Engineer: A histidine sits between an alanine and a phenylalanine on a helix of our target, a hydrogenase maturation protease from a Candidatus Diapherotrites archaeon.

The target sequence is: MEASNGKKQVLVFGNPLIENDSIALKVAHFIHKKNGSSFAFEFVNSPEELEKYGKELLIMDAVNGLDRVQVLESLDSIRLAPRITTHDFDLAFNLKLLEKTKRIDKVRIIAIPQEMSVQMAVFSVEKLLKRMKKAK

The starting nanobody, numbered sequentially along its chain, is: QVQLVESGGGLVQAGGSLRLSCAASGSVDYIFQMGWYRQAPGKERELVAAIPFPFRYRYYADSVKGRFTISRDNAKNTVYLQMNSLKPEDTAVYYCAAQGLTGTTRYWGQGTQVTVSS

Structure prediction before any mutation:
Amino acid sequence: MEASNGKKQVLVFGNPLIENDSIALKVAHFIHKKNGSSFAFEFVNSPEELEKYGKELLIMDAVNGLDRVQVLESLDSIRLAPRITTHDFDLAFNLKLLEKTKRIDKVRIIAIPQEMSVQMAVFSVEKLLKRMKKAK
Amino acid sequence: QVQLVESGGGLVQAGGSLRLSCAASGSVDYIFQMGWYRQAPGKERELVAAIPFPFRYRYYADSVKGRFTISRDNAKNTVYLQMNSLKPEDTAVYYCAAQGLTGTTRYWGQGTQVTVSS
Repeated sequence: MEASNGKKQVLVFGNPLIENDSIALKVAHFIHKKNGSSFAFEFVNSPEELEKYGKELLIMDAVNGLDRVQVLESLDSIRLAPRITTHDFDLAFNLKLLEKTKRIDKVRIIAIPQEMSVQMAVFSVEKLLKRMKKAK
Repeated sequence: QVQLVESGGGLVQAGGSLRLSCAASGSVDYIFQMGWYRQAPGKERELVAAIPFPFRYRYYADSVKGRFTISRDNAKNTVYLQMNSLKPEDTAVYYCAAQGLTGTTRYWGQGTQVTVSS
């Protein structure tokens, strides 16, 4: 689902109460402050409701075991980098269910290393978003 | 550097209400999250409610859900905790806390006493 002003929506996951599971939320905050992004960020803490955001989902989440920001286009890749928080488990489960029942068509996950600095993560995510914008 | 000043604590009878305020000053543009903790005598400090910026999400401890509401006034850099249907077990020192966008530093207020009599 696109935001009301035509911006593409990024669904942000994380736990703001856990330091190494809040980087995606902090990155979203930084980019939101710049007030010129073509993307709107929404914090989603209920992965069971992902269907209401449309059939093509763009998600941003922190991942353990990565050395750089990258886009994951496979739900199996999410399972290969298991999460220590409850929301990551619920996210993978619900995405697999929605795919199996054909309620979603496409999922892309902007994965951010849990230990990356916020400033480096912001830089990397902004580059990714610019490429996604140019690719139509 | 962030400074936090709480106000609004006091003595109230069970079933009553109080509203706590936490005004933030200093490097407030870089606050990621504000929240309220409480510490009763002989117990560990526990998180009561939190609000990450700029999201609409709000966290509440199970013991206060439905009775407490956290809110934010962006123009004043102030966070509030509306406490309704207060119980004697809510008696504690309530602390405002802020966490920044960078680093791991958490800033604390001095605390404000809330006492609920039966």

Analyst: That histidine is the target's His29. All structures and binding outcomes here are computed rather than measured.

Engineer: Say we put L101Q into the binder's CDR3. Gain, loss or no real change?

Analyst: A predicted loss. Glutamine replaces a hydrophobic side chain with a polar one, but neither design docks convincingly, so contacts cannot explain it.

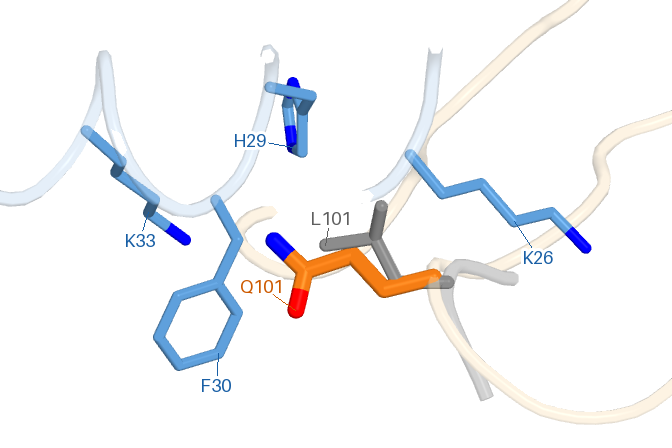
L101Q near target Lys26, His29, Phe30 and Lys33, with the old side chain gray, the new orange and target residues blue. These views use one predicted model apiece and draw its polar contacts as dashes; the text counts only contacts that most of the models share.

Engineer: Does Y57H, in CDR2, strengthen the hold?

Analyst: No, predicted binding gets weaker. Histidine is a smaller, more polar ring, but again there is no reliable pose to interpret.

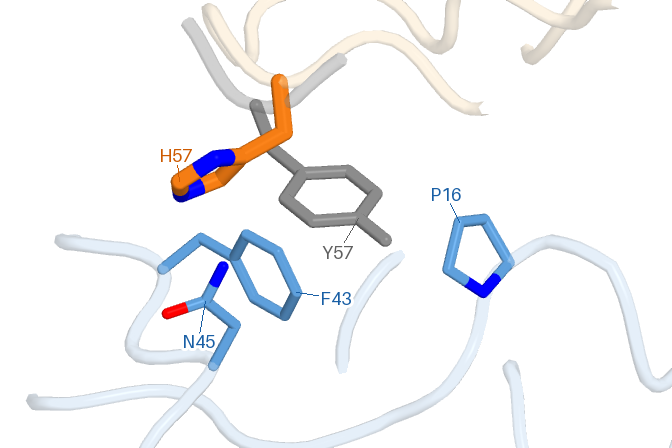
Y57H near target Pro16, Phe43 and Asn45.

Engineer: Are F55R and Y59W in CDR2, with Q99F in CDR3, likely to hurt?

Analyst: Yes, they are predicted to. Placement remains uncertain, and no single swap can be blamed. The start remains the running best.

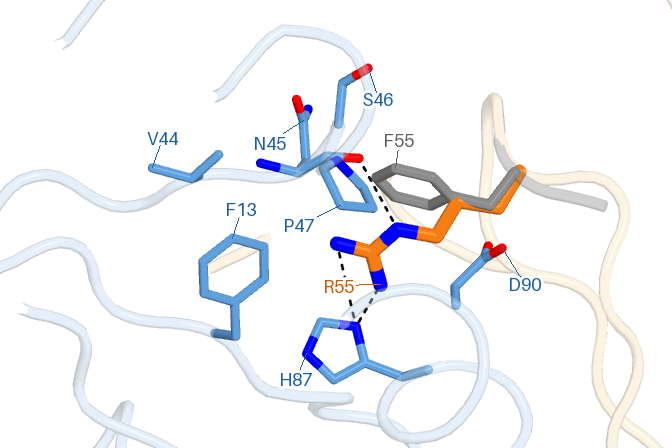
F55R, with the old binder laid onto the new pose, near target Phe13, Val44, Asn45, Ser46, Pro47, His87 and Asp90.

Engineer: Do P52L and Y59W, with T102F in CDR3, weaken binding?

Analyst: No, they strengthen it in the prediction, and a credible pose appears. Binder Leu52 rests against target Pro16, Leu25 and Phe43, Trp59 against Leu17, and Phe102 against Phe30, Val118 and Gln119. Larger hydrophobic side chains plausibly suit these mostly nonpolar patches, though this step cannot divide the credit. All three enter the running best.

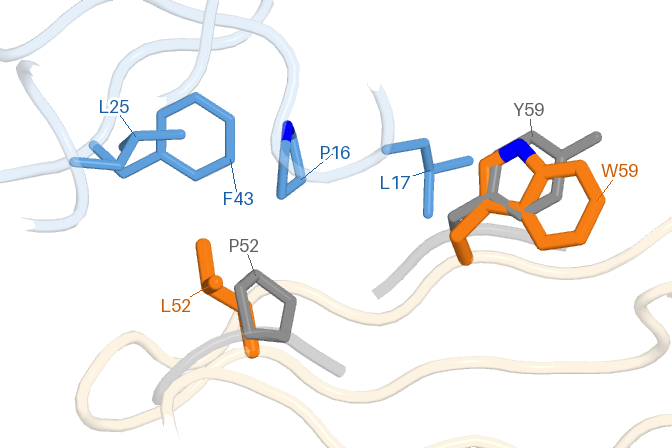
P52L and Y59W with target Pro16, Leu17, Leu25 and Phe43.

Engineer: Where does Y30K, in CDR1, stand against that running best?

Analyst: Far behind in predicted binding. Binder Tyr30 only grazes target Phe30, yet with lysine the pose becomes unreliable. Positive charge may be unwelcome near target Lys33, but that faint contact explains little.

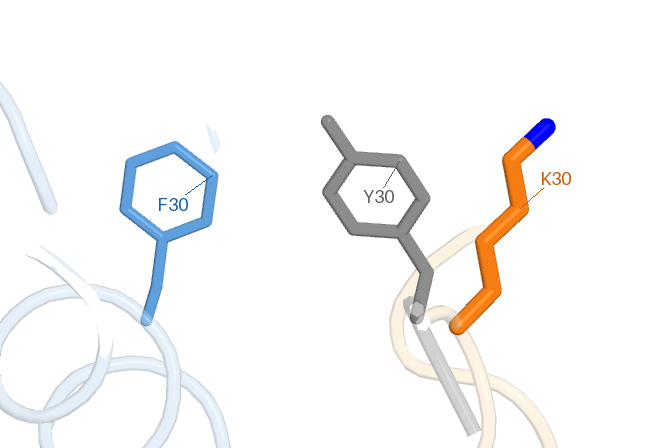
Y30K with target Phe30.

Engineer: Sort F53H, in CDR2: stronger, weaker or no change?

Analyst: No real change is predicted. Either residue hydrogen-bonds to target His29 through its own backbone, which probably explains why the side chain matters little. Phe53 stays.

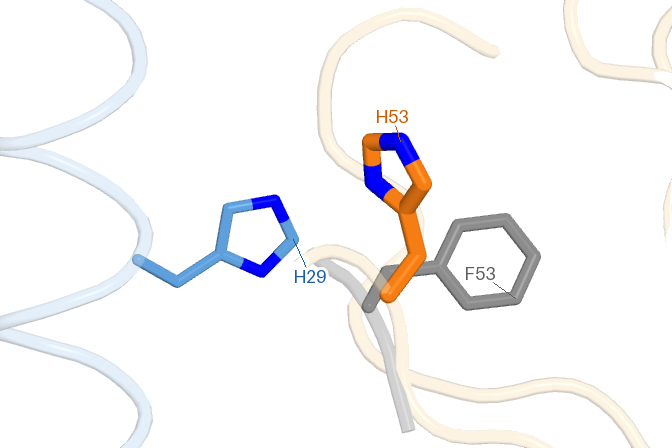
F53H with target His29.

Engineer: Say we introduce F55W. Gain or loss?

Analyst: A predicted gain, and it joins the running best. Binder Phe55 lies against target Leu25 and Phe43. Tryptophan keeps these, reaches Ala28 and hydrogen-bonds to the backbone of Phe41. Its larger ring, with an NH that phenylalanine lacks, seems suited to this meeting of helix and strand. Meanwhile, binder Asp29 trades packing against target Lys33 for a hydrogen bond from its own backbone, and binder Pro54 loses touch with target His32.

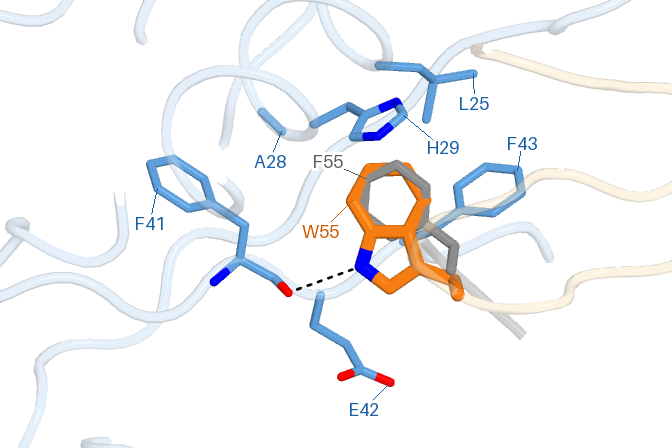
F55W with target Leu25, Ala28, His29, Phe41, Glu42 and Phe43.

Engineer: Does P54L strengthen the hold?

Analyst: Yes, the predicted gain is large, and Leu54 is carried forward. Proline touches only target His29, whereas leucine spans His29 and His32, about a helical turn apart. Its longer nonpolar side chain probably covers those rings better.

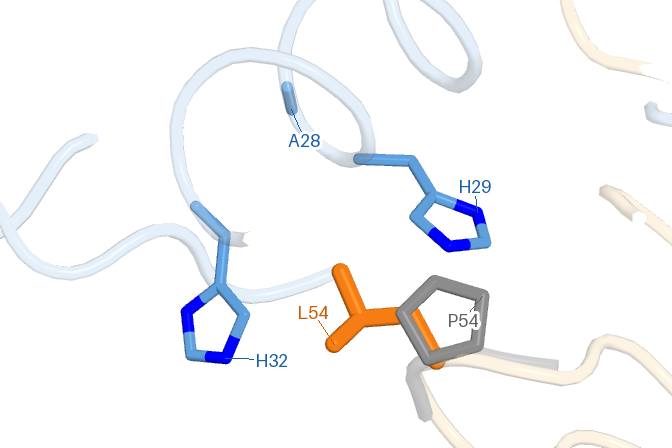
P54L with target Ala28, His29 and His32.

Engineer: Is F32V, in CDR1, likely to hurt?

Analyst: Yes, badly, by the prediction. Binder Phe32 nestles among target Pro16, Ser22, Leu25 and Lys26, while valine meets only His29. Binder Tyr30 also leaves target Phe30, and hydrogen bonds vanish from binder Gln33 to the Pro16 backbone and from Gln99 to Glu19. The ring appears to anchor the surrounding interface.

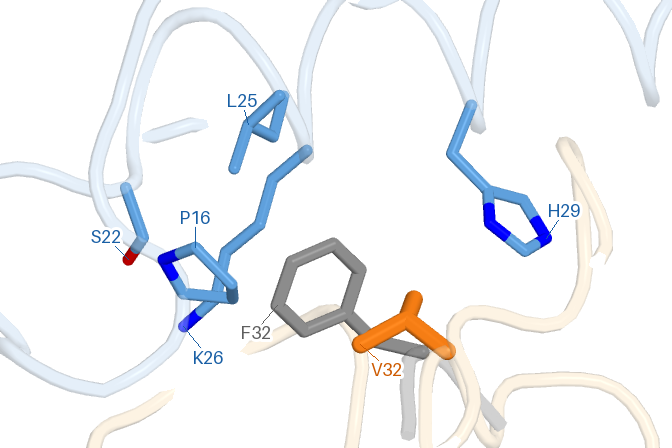
F32V with target Pro16, Ser22, Leu25, Lys26 and His29.

Engineer: Does Y30W weaken binding?

Analyst: No, predicted binding looks unaffected. In the running best, binder Tyr30 lies against target Phe30 and Lys33, and tryptophan does likewise. The larger ring finds no new partner, and tyrosine stays.

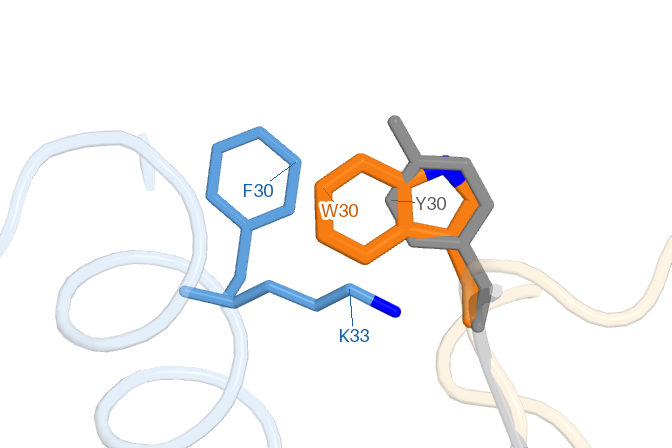
Y30W with target Phe30 and Lys33.

Engineer: Where does Y30M stand?

Analyst: Level with the running best in the prediction, so it is not adopted. Methionine keeps the same target partners without a ring. Taken with the lysine result, this suggests that a sizeable, uncharged side chain suffices.

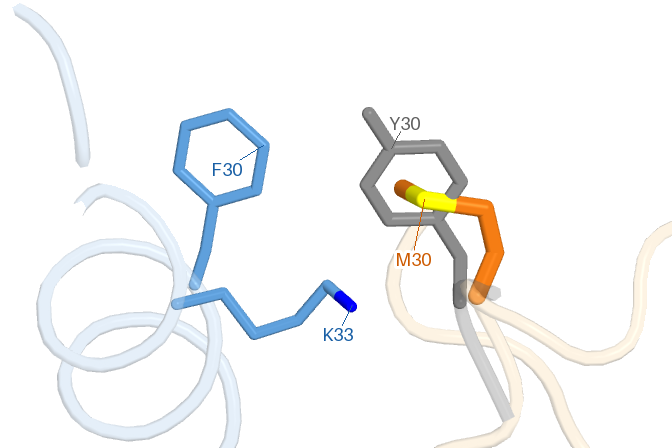
Y30M with target Phe30 and Lys33.

Engineer: Sort L54S, Q99W and L101M together: stronger, weaker or no change?

Analyst: Much weaker, as predicted binding goes. Binder Ser54 hydrogen-bonds to target His29 but gives up leucine's packing on it and His32. Trp99 merely brushes Glu19, losing glutamine's hydrogen bond. Met101 keeps His29 and Phe30 but drops Lys26. Binder Tyr30 also loses its contacts, and Phe32 trades target Ser22 for His29. This step alone cannot apportion the damage.

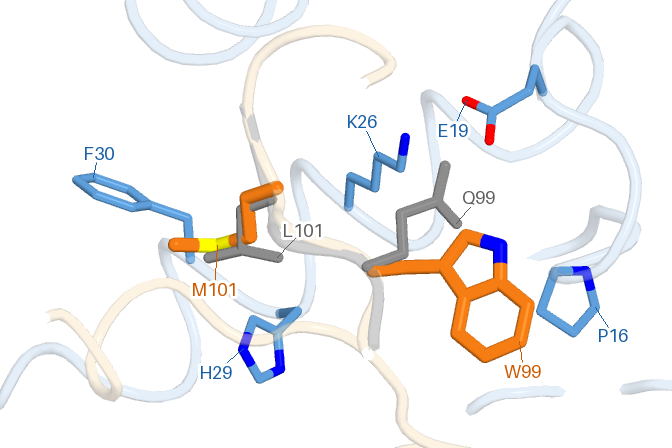
L101M and Q99W with target Pro16, Glu19, Lys26, His29 and Phe30.

Engineer: Say we make I31G in CDR1. Gain or loss?

Analyst: A large predicted loss. Both residues scarcely reach target His29, so direct contact does not explain it. However, binder Asp29 and Tyr30 both lose their hold on target Lys33. Flexible glycine may loosen a loop that isoleucine supports.

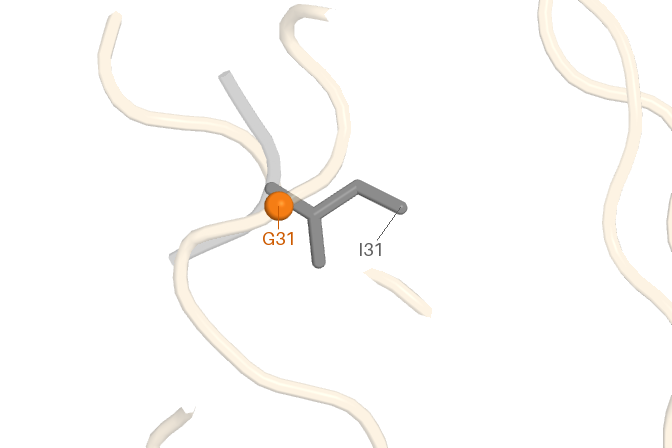
I31G, with no target residue close enough to be drawn.

Engineer: Does W59Y, restoring the original residue, strengthen the hold?

Analyst: No, predicted binding stays roughly where it is. Tyrosine keeps target Leu17 and adds Pro16. Either ring seems adequate, which suggests that the earlier triple swap owes more to P52L, T102F or both. Trp59 stays.

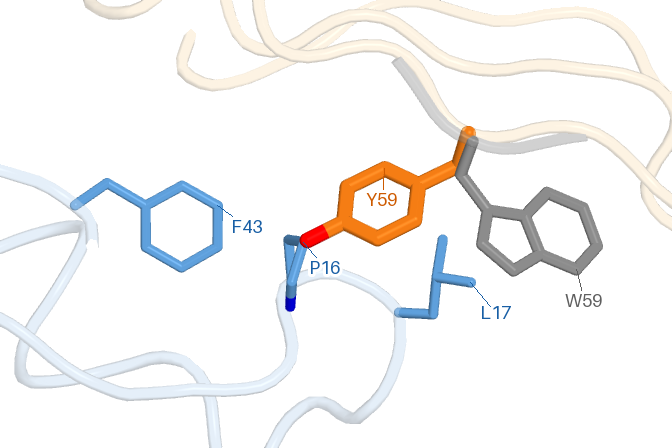
W59Y with target Pro16, Leu17 and Phe43.

Engineer: Is L54S alone likely to hurt?

Analyst: Yes, the predicted drop is large. Serine touches and hydrogen-bonds to target His29, which binder Phe32 and Trp55 now also contact, but it loses His32. Like proline, it appears too short to span both histidines. This swap could account for the loss alongside Q99W and L101M, though that does not clear them.

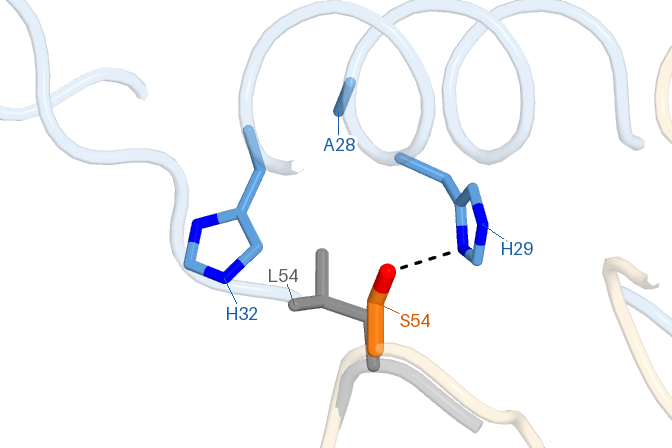
L54S with target Ala28, His29 and His32.

Engineer: Which design is best overall?

Analyst: The one carrying P52L, P54L, F55W, Y59W and T102F. It has a confidently modelled interface and is predicted to bind far better than the start.

Its sequence is: QVQLVESGGGLVQAGGSLRLSCAASGSVDYIFQMGWYRQAPGKERELVAAILFLWRYRWYADSVKGRFTISRDNAKNTVYLQMNSLKPEDTAVYYCAAQGLFGTTRYWGQGTQVTVSS

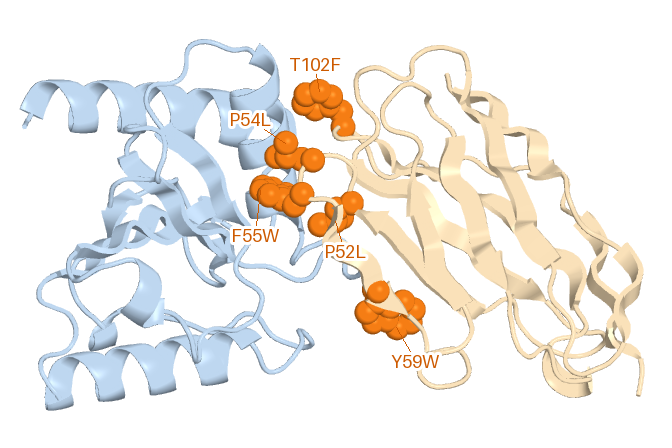
The final complex, target pale blue and binder pale orange, with side chains that differ from the start as orange spheres.

Engineer: What does this target want from a binder?

Analyst: The predictions favor broad hydrophobic coverage of its helix and the neighboring loop and strand. On the binder, that means a ring at 32 among target Pro16, Ser22, Leu25 and Lys26, leucine at 54 across His29 and His32, and tryptophan at 55 reaching the Phe41 backbone. Binder Leu52, Tyr57, Leu101 and Phe102 extend that coverage, while Gln33 and Gln99 supply hydrogen bonds, although their individual contributions are less certain.

There is room for tyrosine, tryptophan or methionine at binder position 30, phenylalanine or histidine at 53, and tyrosine or tryptophan at 59. The predictions argue against lysine at 30, glycine at 31, and shortening the side chain at 32 or 54, even in exchange for a hydrogen bond.